Recognition of a TRASH domain-containing protein by a helical minibinder

A protein surface that places exposed hydrophobic groups beside a cluster of positive charges poses a double problem: a partner must cover the former without stripping the latter of water and leaving them uncompensated. The site on this TRASH domain-containing protein from Sedimenticola sp. was of that kind, with leucine and tryptophan on a helical stretch and arginine and lysine on neighboring strands. All structures and binding outcomes described here were computed, and none was measured.

Target sequence: MTEEIVNICPVCDMIGEFNTHTMQHHNKVLHFCSQQCKETFVAHPMLYLGKADRGEDIKRRTLRMAEPLDAETAKQVVACLKAMMGVKEVTVEGDKVRITYDLLQVTEKVIEKTLTEAKLPLSEKWLERLHRAWVQSNEVAELDNLLAKPAPGCHKMPPK

Starting binder, 63 residues: SAEDYVNEFPEEELKGMLPYYQRYLAMLKARKAAVGDSEEGKEIAEEIKDIEELIRLIKKRLA

Predicted starting complex, target first:
């Protein structure tokens, strides 16, 4: 008896059946371990299709929550974020959530969306919103630059 | 405090934040000029003061 066919997630390289999250790309069916990885691929497909020797792109960031977190809510935040592919470490100190993650698997935009959908509100202070806007813009530009040819000139500032 | 805010970020982040915050400041100044001395203009003036201090502190830390 042969084993059933298994698939490799193009984003995180996990091996499994992965039949729930699929898409067609250029006459091939791609299989993703999760909706998160599928969405990550869709945002920058060419980054993952030839990804030999990219390694990791580790980011360490702090997010401010709307309120200081009690112990139960802090555990919820940690569990929620550590379940995400690419999230390496999560610690909580008051209203601060410190996150270490691999930008090639997850972005701050996706982390923020996940917290919002879990009813774990981020700070709405204008300065915190400005910082998060910068991070999101910077991460888009960084991922776009990874698709750039080595020989063509410098990339311009990312769009706002 | 403004200094506490700036000290929360590693130098690598501050380097990227600086030009972005400077562009945001320029946008605030243009909007303030457009709305003049209205209530909105007074609120924008306060934001301008706050972000100018942050930019000064970021530059100081990166110096």
């Amino acid at each position: 008896m042969t084993e059933e066919i298994v698939n490799i997630c193009p984003v995180c390289d996990m091996i499994g059946e992965f039949n729930t999250h699929t898409m067609q790309h250029h006459n091939k069916v791609l299989h993703f371990c999760s909706q998160q990885c599928k969405e990550t691929f869709v945002a920058h497909p060419m980054l993952y299709l030839g990804k030999a020797d990219r390694g990791e792109d580790i980011k360490r960031r702090t997010l401010r929550m709307a309120e200081p977190l009690d112990a139960e809510t802090a555990k919820q935040v940690v569990a929620c974020l550590k379940a995400m592919m690419g999230v390496k470490e999560v610690t909580v100190e008051g209203d601060k959530v410190r996150i270490t993650y691999d930008l090639l698997q997850v972005t701050e935009k996706v982390i923020e969306k996940t917290l919002t959908e879990a009813k774990l509100p981020l700070s709405e202070k204008w300065l915190e919103r400005l910082h998060r806007a910068w991070v999101q813009s910077n991460e888009v530009a960084e991922l776009d630059n990874l698709l750039a040819k080595p020989a063509p000139g410098c990339h311009k500032m990312p769009p706002k | 405090s403004a200094e506490d805010y700036v000290n929360e970020f590693p130098e690598e982040e501050l380097k990227g934040m600086l030009p972005y915050y400077q562009r945001y400041l320029a946008m605030l100044k243009a909007r303030k000029a457009a709305v003049g001395d209205s209530e909105e203009g007074k609120e924008i003036a306060e934001e301008i003061k706050d972000i100018e201090e942050l930019i000064r502190l970021i530059k100081k830390r990166l110096a």

At the outset, the binder's first helix reached target L127, K96 and R98, its second lay along L130, H131 and W134, and its third met W126 and L127. Each variant carried one mutation in the binder and was compared with the incumbent, the best design up to that point.

1. The F9Y variant was predicted to reduce binding sharply. Binder F9, in the loop after the first helix, had rested against target H131, whereas the tyrosine variant could not be placed with confidence. The added hydroxyl may have been hard to accommodate, although no reliable structure supported that inference.

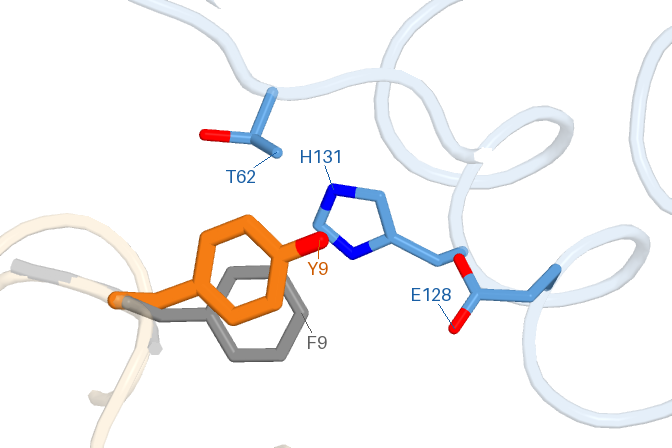
F9Y near target T62, E128 and H131, with the old side chain in gray, the new one in orange and target residues in blue. Throughout, dashed lines are the polar contacts of just the one model drawn; a bond that most other predictions lack is treated as absent in the text.

2. In predicted binding, E13A was a large step backward. From the second helix, binder E13 had formed a salt bridge with target R61, hydrogen-bonded to H131 and leaned against W134. Alanine only grazed W134. Binder Y5 gained a hydrogen bond to target H131, but this apparently could not replace the carboxylate, and other contacts were lost too.

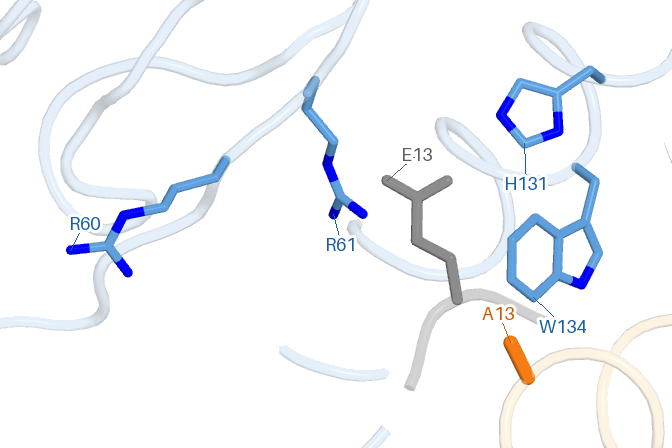
E13A with target R60, R61, H131 and W134.

3. According to the prediction, E47I made the binder better at holding the target. The glutamate, in the third helix, had scarcely reached target W126, while isoleucine settled against it. A branched hydrocarbon plausibly covered the indole ring better than a charged group could. This variant became the incumbent.

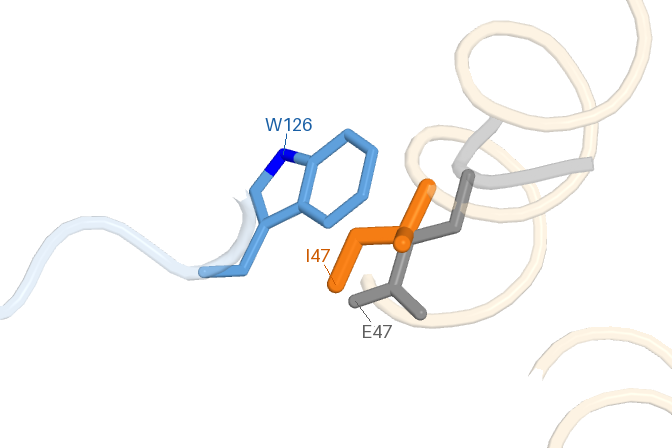
E47I beside target W126.

4. The sequence containing E8D was predicted to bind more loosely. In the incumbent, E8 of the first helix paired with target R64; aspartate formed salt bridges with R64, K96 and R98. The contacts therefore did not explain the loss, though aspartate's lower helix propensity may have contributed.

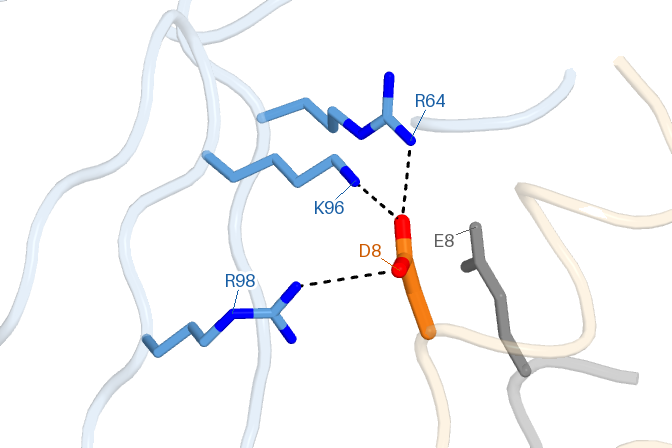
E8D with target R64, K96 and R98.

5. With I51R in the binder, predicted affinity fell steeply. Binder I51, in the third helix, had lain against target W126, and the arginine variant had no dependable binding mode. A long, charged side chain probably suited this hydrophobic contact poorly.

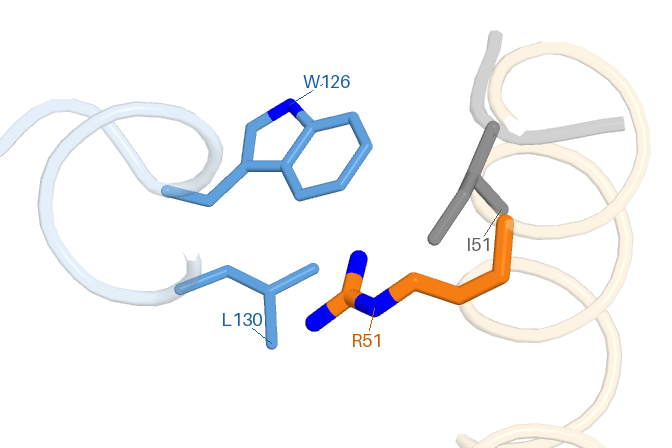
I51R near target W126 and L130.

6. Against the incumbent, E13Q lost heavily on predicted affinity. Binder E13 had engaged target R61 and W134, but with glutamine the placement of the binder became uncertain. Because glutamine preserves size and hydrogen-bonding capacity, the result pointed to the importance of the negative charge.

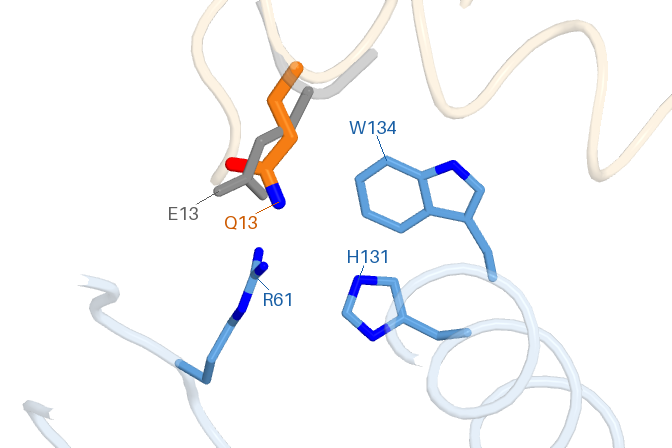
E13Q laid onto the earlier design's pose, with target R61, H131 and W134.

7. The A2D variant improved predicted binding. Alanine, at the start of the first helix, had made no lasting contact; aspartate formed a salt bridge with target K125 and touched L127. Binder Y5 also gained contacts with target R64, K125 and E128, while binder Y20 and Y24 left target L130. The new ion pair may have secured this end of the helix, where aspartate also complements the helix dipole. A2D joined E47I in the incumbent.

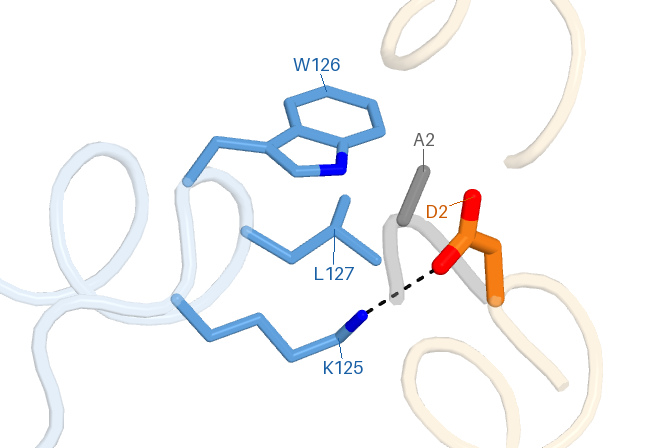
A2D with target K125, W126 and L127, the old binder laid onto the new pose.

8. In terms of predicted binding, F9W was an improvement. Phenylalanine had contacted target H131, and the larger indole spanned both H131 and L127. Binder E8 meanwhile traded its salt bridge with target R64 for one with R98. Broader hydrophobic coverage was a likely benefit, which suggested that bulk alone had not been tyrosine's difficulty. F9W was carried forward.

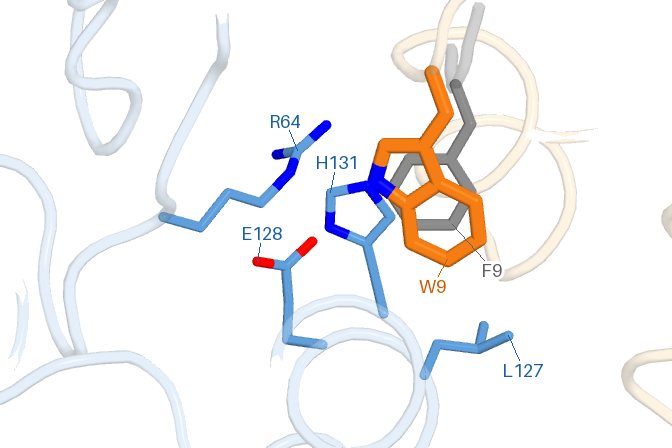
F9W with target R64, L127, E128 and H131.

9. By the prediction, L57W left the binder worse at holding the target. Binder L57, in the third helix, had only brushed target L127, and tryptophan found no consistent partner. Binder E8 also ceased to rest against target K96. The extra hydrophobic surface apparently bought nothing at this peripheral position.

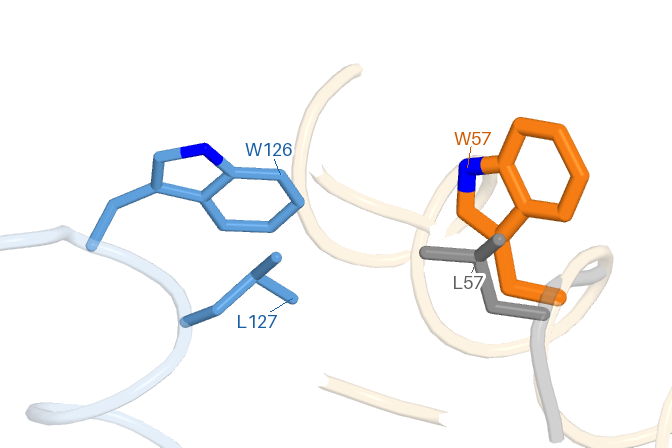
L57W near target W126 and L127.

10. The E13S sequence was expected to bind more loosely. Serine kept contact with target W134 but gave up the salt bridge to R61 and the hydrogen bond to H131, again implicating the carboxylate. Binder W9 gained a hydrogen bond to target E128, though it was unclear why this setback was milder than those with alanine and glutamine.

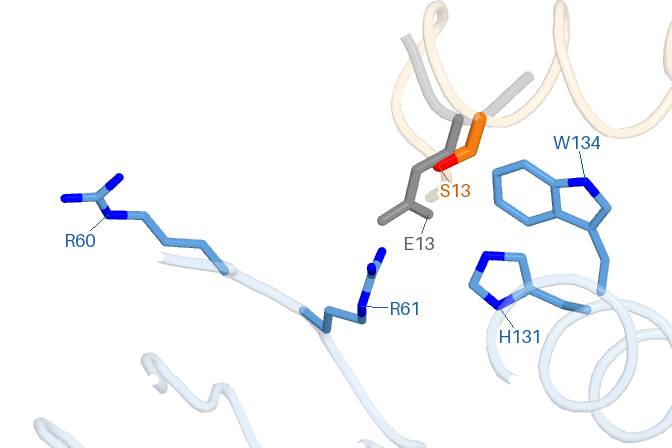
E13S with target R60, R61, H131 and W134.

11. When L54I was introduced, predicted affinity dropped markedly. Leucine, in the third helix, had fitted against target W126 and L130, whereas isoleucine met L127 instead. The two residues are isomers, so the difference probably lay in shape: branching close to the backbone changes both reach and fit within a helix.

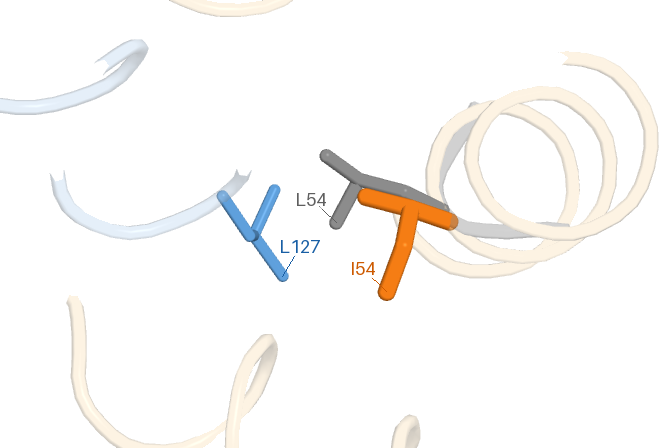
L54I with target L127, the old binder laid onto the new pose.

12. The E8R variant lost to the incumbent by a wide margin in predicted affinity. Binder E8 had lain against target T62 and formed salt bridges with K96 and R98. Arginine surrendered these and brought a positive charge close to target R64, presumably replacing attraction with repulsion.

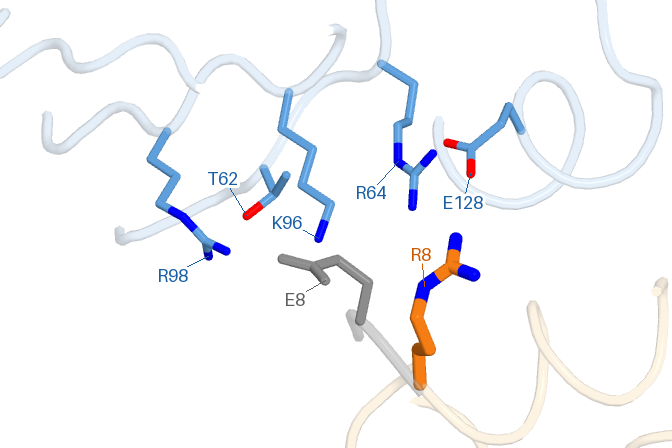
E8R with target T62, R64, K96, R98 and E128.

13. The Y20F variant did essentially nothing to predicted binding. Both rings, projecting from the second helix, rested against target W134 and S137, so the hydroxyl appeared dispensable. The incumbent kept its tyrosine.

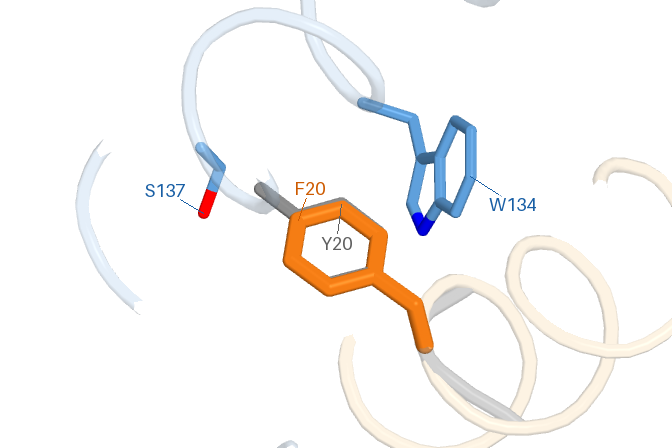
Y20F beside target W134 and S137.

14. For predicted binding, L54W was a major step backward. Tryptophan retained leucine's contacts with target W126 and L130 and added L127. However, binder W9 lost its contact with L127, and binder E8 shifted from target R98 to R64. The bulky ring may have unsettled its neighbors, consistent with a position sensitive to shape.

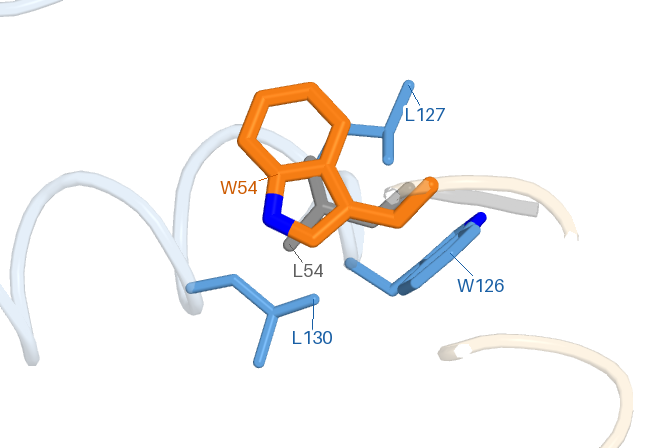
L54W with target W126, L127 and L130.

15. E13A, now made in the incumbent carrying A2D/F9W/E47I, was predicted to make the binder far worse at holding the target. The links to target R61, H131 and W134 disappeared, and alanine merely skimmed target I58. The binder shifted, losing the salt bridge from its D2 to target K125. The gains made elsewhere evidently had not made the glutamate redundant.

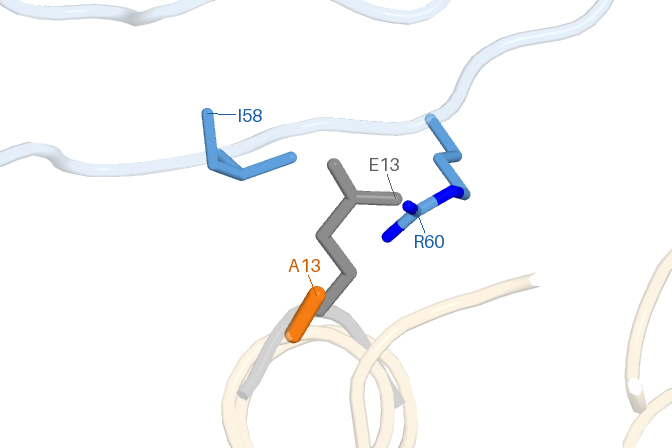
E13A with target I58 and R60, the old binder laid onto the new pose.

16. The sequence containing E13R was predicted to bind much more loosely. Where glutamate had engaged target R61, H131 and W134, arginine yielded no trustworthy arrangement of the complex. Loss of the ion pair, perhaps compounded by repulsion from R61, was the likely cause.

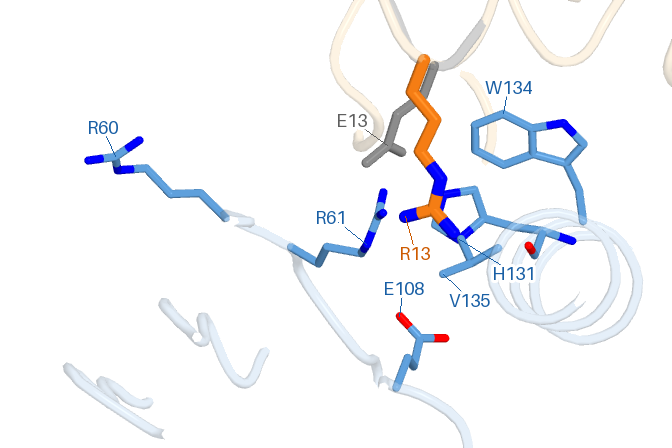
E13R laid onto the earlier design's pose, with target R60, R61, E108, H131, W134 and V135.

The best design overall was A2D/F9W/E47I, which was predicted to bind far better than the starting binder and had a confidently modelled interface.

Final binder: SDEDYVNEWPEEELKGMLPYYQRYLAMLKARKAAVGDSEEGKEIAEIIKDIEELIRLIKKRLA

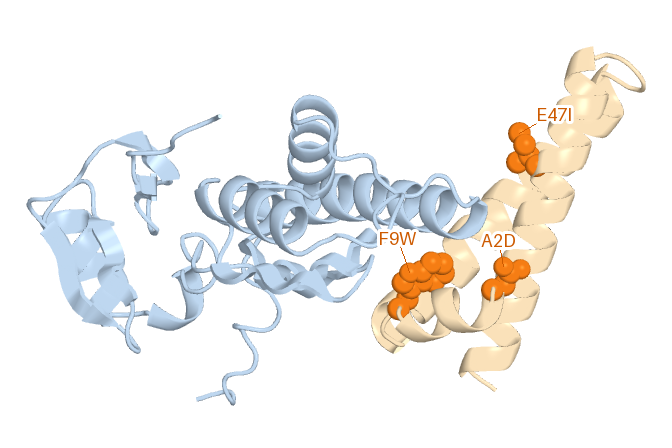
The final complex, with the target in pale blue, the binder in pale orange and side chains that differ from the start as orange spheres.

The predictions favored a binder that met the target's positive charges with carboxylates: D2 for target K125, E8 for K96 and R98, and E13 for R61 and H131. Every replacement tried at position 13 fared worse, and at position 8 even aspartate fell short of glutamate.

Along the target's helical stretch, they favored hydrophobic side chains of the appropriate shape: W9 over target L127 and H131, L54 against W126 and L130, and either tyrosine or phenylalanine at position 20 beside W134. Isoleucine was preferred at positions 47 and 51, near target W126, although neither was among the final model's steady contacts. Binder Y5, G16, M17, Y21, D50 and E53 also contributed contacts but went untested. The changes to avoid, by these predictions, were arginine at positions 8, 13 or 51, tyrosine at 9, isoleucine or tryptophan at 54, and added bulk at 57.